# Designing a nanobody against a tick lipocalin

The target is a lipocalin from the tick genus Rhipicephalus. The site combines helices, neighbouring strands and loops, and offers both polar and hydrophobic side chains. The binder is a 118-residue nanobody, numbered sequentially along its chain rather than by an antibody scheme.

Target sequence: MHKELLLATFILYATEMLVTTHTTPPHCAHYDMKQFLNTPEAIWTYKTTYTRNLSCEMNVMESITPSEIIYKRKFVFDQIRNEVLLRGMFLGLYPERMTVMTRGGRPVCAEILLYLAGDLSCAVIKVRPIGRRAKVRIELRVRNSSVTRGTVQADCRDYFHQAAGRRLTYQEYNRGCQHAFIFSTLNVKALNE

Starting nanobody: QVQLQESGGGLVQAGGSLRLSCAGSGRIPGIYLYAWFRQAPGKEREFVSSILRNDDDPVYRDSVKGRFTIARDNAANAVYLQMNSLKPEDTAVYYCAAFKRIDTPDYWGQGTQVTVSS

Predicted complex (target, then binder):
Amino acid sequence: MHKELLLATFILYATEMLVTTHTTPPHCAHYDMKQFLNTPEAIWTYKTTYTRNLSCEMNVMESITPSEIIYKRKFVFDQIRNEVLLRGMFLGLYPERMTVMTRGGRPVCAEILLYLAGDLSCAVIKVRPIGRRAKVRIELRVRNSSVTRGTVQADCRDYFHQAAGRRLTYQEYNRGCQHAFIFSTLNVKALNE
Amino acid sequence: QVQLQESGGGLVQAGGSLRLSCAGSGRIPGIYLYAWFRQAPGKEREFVSSILRNDDDPVYRDSVKGRFTIARDNAANAVYLQMNSLKPEDTAVYYCAAFKRIDTPDYWGQGTQVTVSS
Repeated sequence: MHKELLLATFILYATEMLVTTHTTPPHCAHYDMKQFLNTPEAIWTYKTTYTRNLSCEMNVMESITPSEIIYKRKFVFDQIRNEVLLRGMFLGLYPERMTVMTRGGRPVCAEILLYLAGDLSCAVIKVRPIGRRAKVRIELRVRNSSVTRGTVQADCRDYFHQAAGRRLTYQEYNRGCQHAFIFSTLNVKALNE
Repeated sequence: QVQLQESGGGLVQAGGSLRLSCAGSGRIPGIYLYAWFRQAPGKEREFVSSILRNDDDPVYRDSVKGRFTIARDNAANAVYLQMNSLKPEDTAVYYCAAFKRIDTPDYWGQGTQVTVSS
């Protein structure tokens, strides 16, 4: 399957899913996903409306351009540390949206930025995974500096609550997450010079 | 460029104590976590302990838990490792590290030798 055909199908799928919703709150606010993602800070999935039985999920940008982001997603599942390299494609006409795939081009999900704090410290994101068992979820995502201060902006918390509606919510982030990934890789040469 | 400097290593008898210090050449903005690592001859570098800059909930390697205590002094830009009940197996070069990125140390010290004789 050619990457161009897979990408075009993925973009159309993501666009159709968003157009068919009954609520249109992103329609009135033109947030830019790149503003939130363009940081060297880890971005934690702090809360979610659908548990995947994982914890300490975070994303770290490796590179970003106006058309794409390459980032590493890390998480703990069944006490095992996992990581995956992901590519996000930005849609020029829809700056609040991103389509996500693996490095090999397999579609993963579509993401839509519903709310972005003015200081860029946190965001509320709707996630539409690809797959037969996938459920749409709302995530509260928070930059690492905000979680280490122990503060998540009230506006982000309030928006997440409103977007979640009657759904149960789960906190995936805990203080131990700050230690979760420091064991796995050392770059002694780069640091000792 | 900012560097970390360890001190306090040396030769000690088994059962003895040492206190390692790690000081930065100045305030390092954006640090959220400090850690100690050690490397014995012919072995991979291994984690010893870590502490958050803004929280008192440290983590220890199992083999040192109860014997070693990590502490920090943010005003002095310093991190310490109190090592008690030392064993010959603790012999290694000890390195401090500071993290801005979640999974990769941004700063390392030069290391300080700790030798525990039987």

Every structure here is predicted, and every outcome is inferred from those predictions, with nothing measured.

At the start, the binder's CDR1 and CDR2 lie along the target's Thr148, Arg175, Gln178 and His179. CDR3 reaches the target's Ala42, Trp44, Met58 and Lys74, while CDR1, CDR3 and the framework share its Ile182. Each design is compared with its parent, the best design up to that point. Substitutions always refer to the binder.

## CDR2 and CDR3 across the site

What happens when S50G and V59F in CDR2 are combined with D106V in CDR3? The modelled interaction gets much weaker, and the parent stays. In the parent, Ser50 hydrogen-bonds to the target's His179, Val59 rests against the same residue, and Asp106 has no lasting contact. Glycine removes the hydroxyl and phenylalanine may crowd the histidine, but the variant cannot be placed reliably and no single substitution can be blamed.

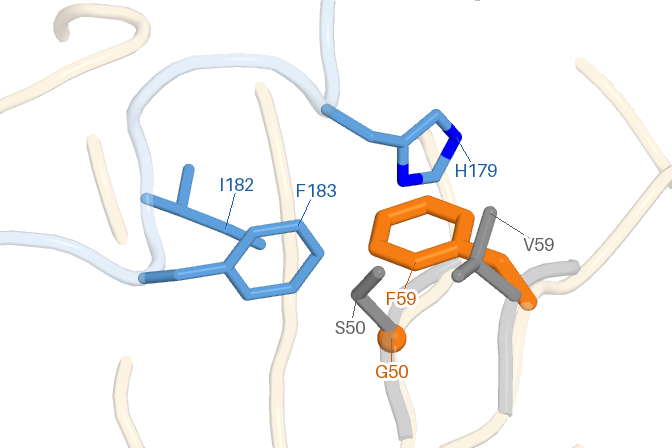
V59F and S50G are laid onto the parent's pose near the target's His179, Ile182 and Phe183, with old side chains in gray, new ones in orange and target residues in blue. Only one of the repeated predictions is pictured each time, with dashes for its possible hydrogen bonds; the description keeps to bonds found in a majority of the models.

How does D103Y in CDR3 fare? It is expected to hurt and is dropped. The binder's Asp103 lies against the target's Lys74 and Phe181 and forms a salt bridge with the lysine, despite the like charge of the target's Glu83 nearby. With tyrosine, the binding position becomes uncertain. Losing the bridge, or adding a bulky ring, probably costs more than easing the repulsion gains.

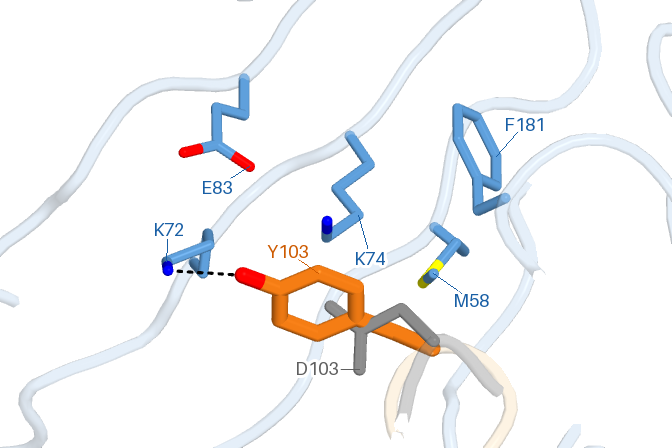
D103Y is shown with the target's Lys74, Glu83 and Phe181.

What about F99T, P105E and Y107T, all in CDR3? This design scores far below the parent and is set aside. The binder's Phe99 covers the target's Ile182, Pro105 grazes its Thr185 and Leu186, and Tyr107 makes no consistent contact. No dependable pose emerges for the variant. Lost hydrophobic cover and a less constrained loop are both plausible causes.

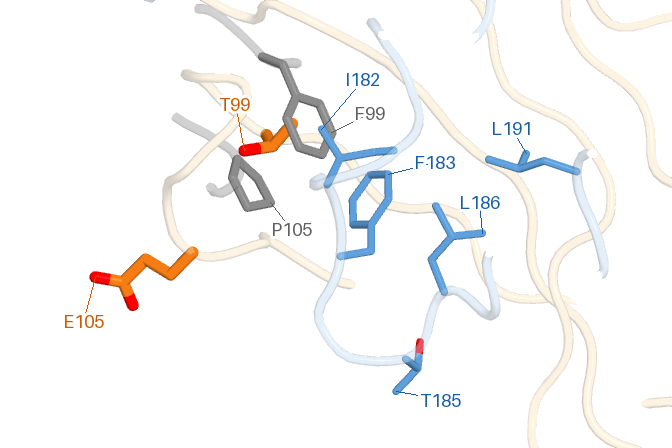
F99T and P105E are shown near the target's Ile182, Thr185 and Leu186.

## CDR2 at the target's Arg175 and His179

What does D57H in CDR2 do? It is predicted to boost binding, and this design becomes the parent. The binder's Asp57 only brushes the target's His179. His57 hydrogen-bonds to that residue through both side chain and backbone, and leans against the target's Arg175. The pose shifts, bringing framework Phe37 onto the target's Phe183. Histidine may suit this spot because it offers a flat surface and polar nitrogens together.

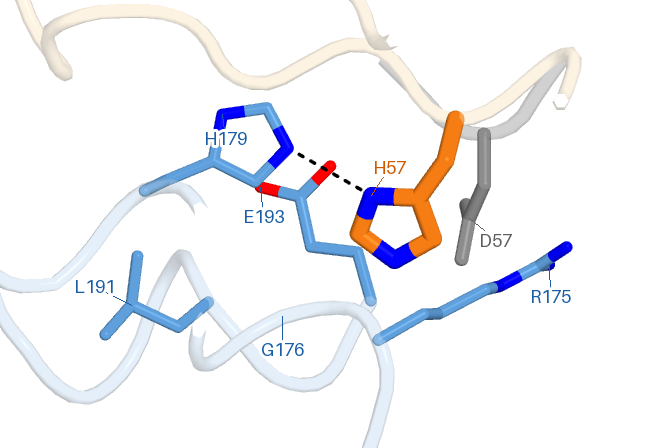
D57H is shown beside the target's Arg175, Gly176 and His179.

With His57 in place, how does L52V in CDR2 compare? The variant is expected to be a weaker binder, so the parent stands. The binder's Leu52 touches the target's Gln178 and His179, whereas the shorter valine reaches only Gln178. The pose moves, and His57 loses a hydrogen bond to His179. The binder's Phe37 and Asp55 also lose their packing against the target's Phe183 and Arg175, respectively. In this setting, the shorter side chain seems to unsettle its neighbours.

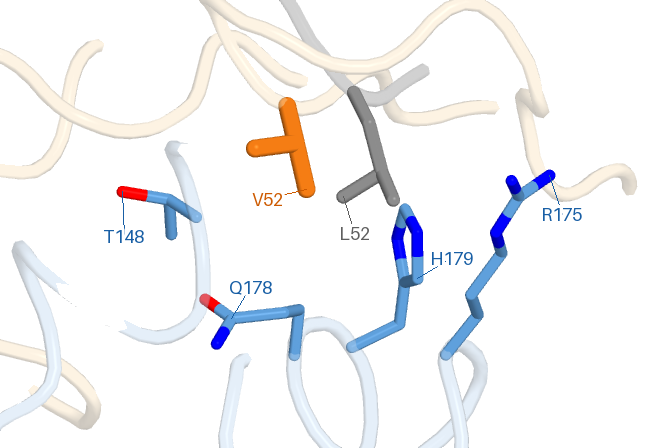
L52V is shown with the target's Thr148, Arg175, Gln178 and His179.

What follows from H57F at the CDR2 position changed earlier? The modelled interaction gets weaker, and histidine is kept. The binder's Phe57 rests against the target's Arg175, Gly176 and His179 and retains the backbone hydrogen bond, but its ring cannot make the side-chain one. Together with the aspartate result, this suggests that the position needs a polar group that reaches His179, and that broader contact does not compensate.

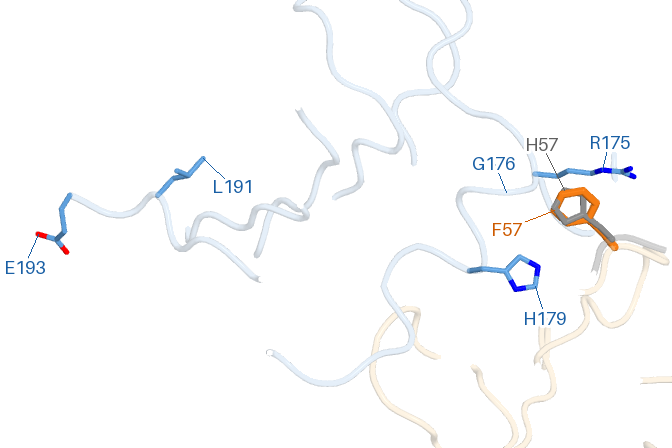
H57F is shown next to the target's Arg175, Gly176 and His179.

## The target's Trp44 patch and nearby helices

How does the pair Y32L in CDR1 and I102K in CDR3 perform? It is predicted to diminish binding sharply and is discarded. The parent's Tyr32 lies against the target's Thr148 and Gln178, while Ile102 sits on a hydrophobic patch formed by the target's Ala42, Trp44 and Met58. The variant finds no convincing placement. A charged lysine may fit that patch poorly, though leucine also removes the tyrosine's ring and hydroxyl.

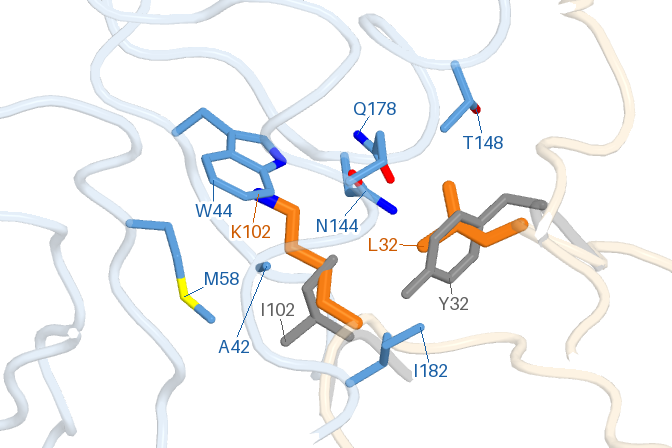
I102K and Y32L are laid onto the parent's pose near the target's Ala42, Trp44, Met58, Thr148 and Gln178.

And Y32N with I102P, at the same positions? This pair is expected to help, and both substitutions pass into a new parent. The binder's Asn32 replaces tyrosine's packing with hydrogen bonds to the target's Asn144 and Gln178. Pro102 keeps the hydrophobic patch covered and also meets Asn144. The binder's Asp103 gains contact with the target's Met58, while Leu33 leaves the target's His179 and Phe37 leaves its Phe183. A small amide plausibly suits the polar partners, and proline may steady the loop, but the credit belongs to the pair.

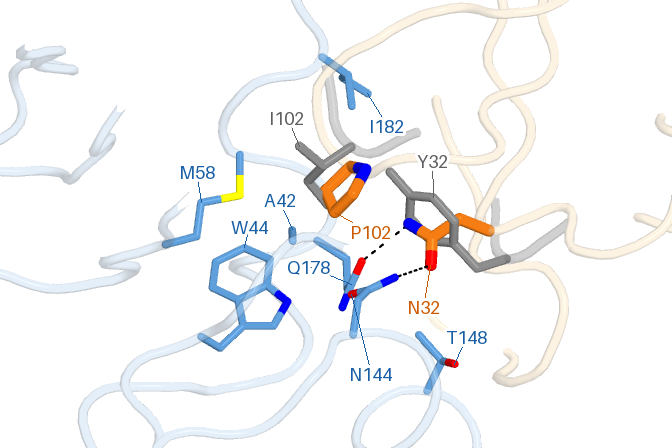
I102P and Y32N are shown with the target's Ala42, Trp44, Met58, Asn144 and Gln178.

What is the effect of N54E and D55S in CDR2? Predicted binding is essentially unchanged, and the parent remains. The binder's position 54 only skims the target's Thr148 with either residue. Ser55 gives up aspartate's salt bridge and close contact with the target's Arg175, while the binder's Leu52 comes to rest against that arginine. The bridge may contribute little, or the other changes may offset its loss.

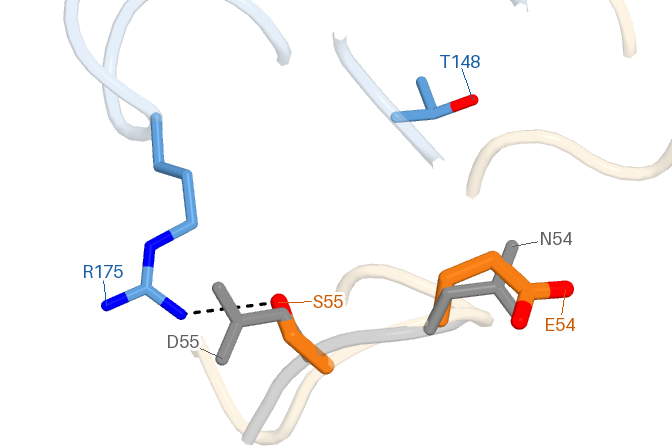
D55S and N54E are shown near the target's Thr148 and Arg175.

Where do N32Q in CDR1, H57N in CDR2 and P102Q in CDR3 leave the design? It scores well below the parent, a large loss, and is not kept. The binder's Gln32 still hydrogen-bonds to the target's Asn144 but no longer to Gln178. Asn57 loses histidine's bonds to the target's Arg175 and His179 and keeps only a glancing contact with His179. Gln102 bonds to Asn144 and Gln178 and still touches the target's Trp44, but leaves Ala42 and Met58. Although the binder's Leu33 regains His179, the gains apparently cannot repay these combined losses.

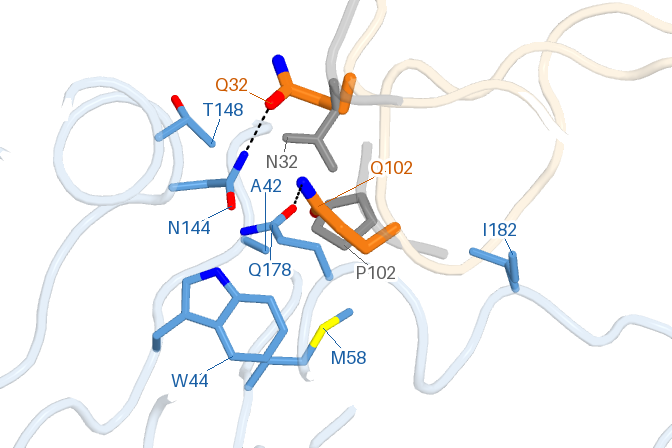
P102Q and N32Q are shown with the target's Ala42, Trp44, Met58, Asn144 and Gln178.

## The loops around the target's His179 and Ile182

What comes of L33Y in CDR1, I51F in CDR2 and P102I in CDR3? The design is expected to be a far weaker binder, and the parent holds. In the parent, Leu33 contacts the target's Ile182, Ile51 grazes its His179, and Pro102 covers the Trp44 patch. The variant's position on the target is unresolved. Earlier designs accommodate Ile102, so the new aromatic rings are reasonable suspects, though neither is isolated here.

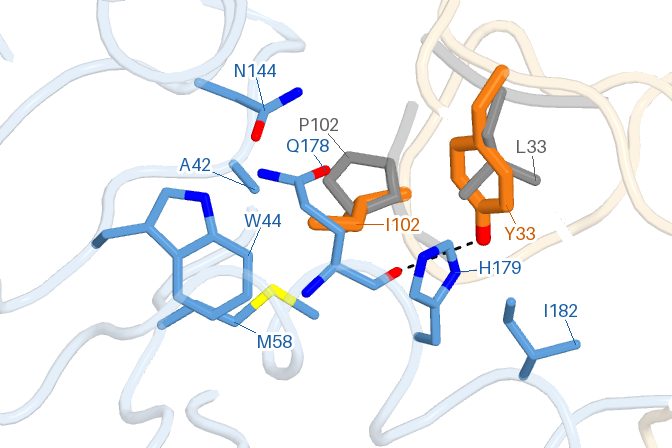
P102I and L33Y are shown near the target's Trp44, Met58, His179 and Ile182.

How does L33M in CDR1 do on its own? It is predicted to diminish binding, so leucine stays. The binder's Met33 keeps leucine's contact with the target's Ile182 and extends to Gln178 and His179, while the binder's Asp55 stops nestling against the target's Arg175. These contacts do not clearly explain the decline. One possibility is that a longer, more flexible side chain fits less snugly.

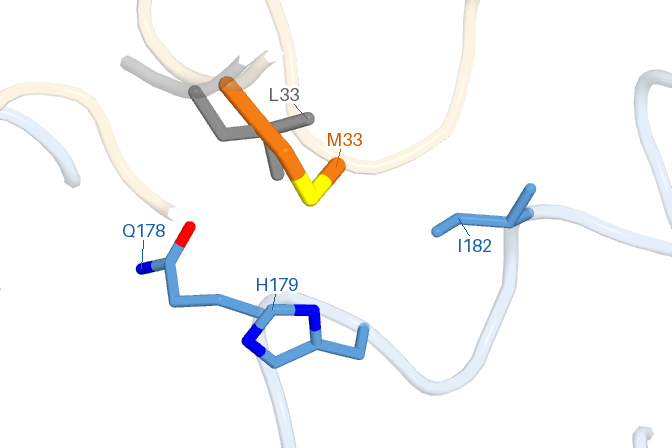
L33M is shown beside the target's Gln178, His179 and Ile182.

What does S50R in CDR2 bring? It is expected to hurt severely and is not carried forward. The binder's Ser50 makes a hydrogen bond to the target's His179, and with arginine there is no trustworthy pose. A long, charged side chain probably cannot fit where the small hydroxyl does. The earlier design with glycine here also lacks that hydroxyl, though it carries other substitutions.

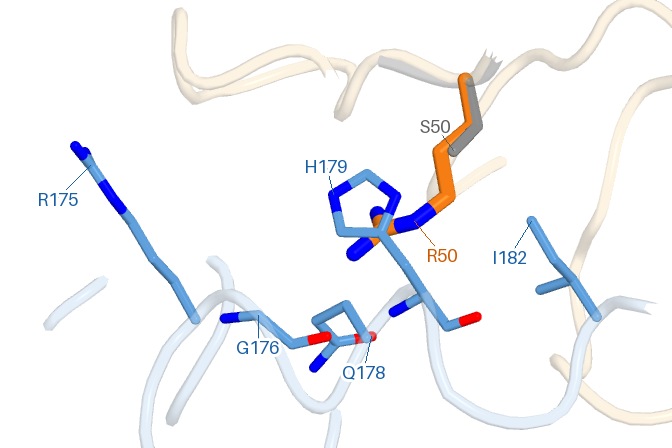
S50R is laid onto the parent's pose near the target's Gln178, His179 and Ile182.

What happens when L52V joins D56G and V59N in CDR2? The modelled interaction gets stronger, and this design takes over as parent. The binder's Val52 keeps the target's Gln178 and trades His179 for Thr148. Asn59 contacts His179 as valine does, and position 56 still has no regular partner. The binder's Asn54 now rests against Thr148 and hydrogen-bonds to it, Arg101 reaches the target's Val60, and Asp55 loses its packing against the target's Arg175.

Since L52V alone scores below an earlier parent, its effect appears to depend on context. Glycine may let the loop settle differently, but the separate contributions are unknown.

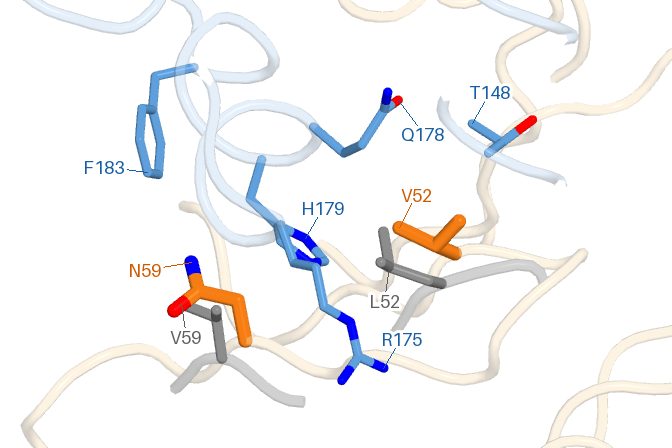
L52V and V59N are shown with the target's Thr148, Gln178 and His179.

How do Y34V in CDR1, P58A in CDR2 and F99Y in CDR3 work together? The design scores far below the parent and is dropped. The nanobody adopts a different pose, in which Tyr99 abandons phenylalanine's partner, the target's Ile182, to touch and hydrogen-bond with its Arg106 and Glu193. The binder's Ala58 loses proline's faint contact with the target's His179, and position 34 has no stable contact in either design. The added hydroxyl may suit Ile182 poorly, or the other substitutions may alter the support for the loops.

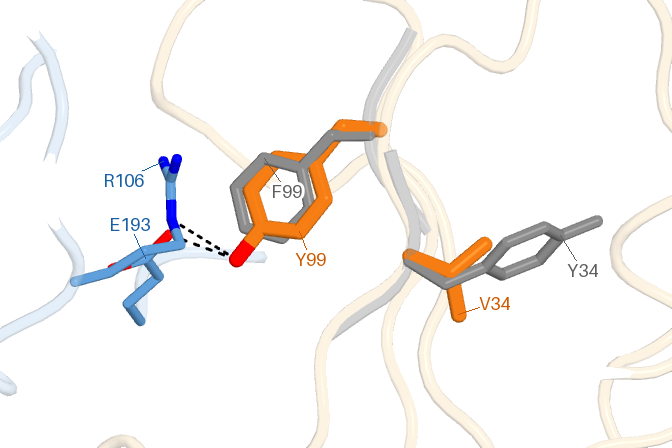
F99Y and Y34V are shown with the target's Arg106 and Glu193, with the old binder laid onto the new pose.

## The whole interface

The best design carries Y32N, L52V, D56G, D57H, V59N and I102P. It is expected to be a much stronger binder than the starting nanobody, and its interface is predicted with confidence.

Final nanobody: QVQLQESGGGLVQAGGSLRLSCAGSGRIPGINLYAWFRQAPGKEREFVSSIVRNDGHPNYRDSVKGRFTIARDNAANAVYLQMNSLKPEDTAVYYCAAFKRPDTPDYWGQGTQVTVSS

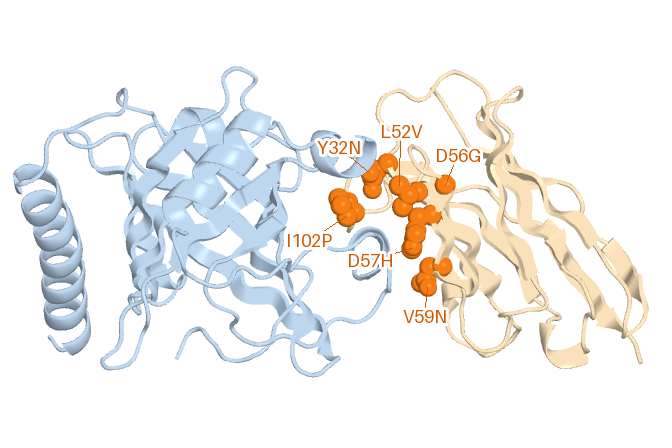
The final complex shows the target in pale blue and the binder in pale orange, with side chains that differ from the start as orange spheres.

Around the target's His179, the predictions favor a small hydroxyl at binder position 50 and a hydrogen-bonding histidine at 57. Toward the target's Asn144, Thr148 and Gln178, they favor short amides, the binder's Asn32 and Asn54, within the combinations tried. Val52 is favored only in the design that also has Gly56 and Asn59.

The predictions also favor nonpolar cover on the target's Ile182, supplied by the binder's Leu33, Phe47 and Phe99, and a compact nonpolar residue such as Pro102 on the Trp44 patch. The binder's Asp103 is worth keeping opposite the target's Lys74, whereas the Asp55 bridge to the target's Arg175 looks more dispensable.

They argue against arginine at binder position 50, phenylalanine at 57, methionine at 33 and tyrosine at 103. With less certainty, because other substitutions come along, they also discourage long polar or charged side chains at 102 and hydroxyl-bearing replacements for Phe99.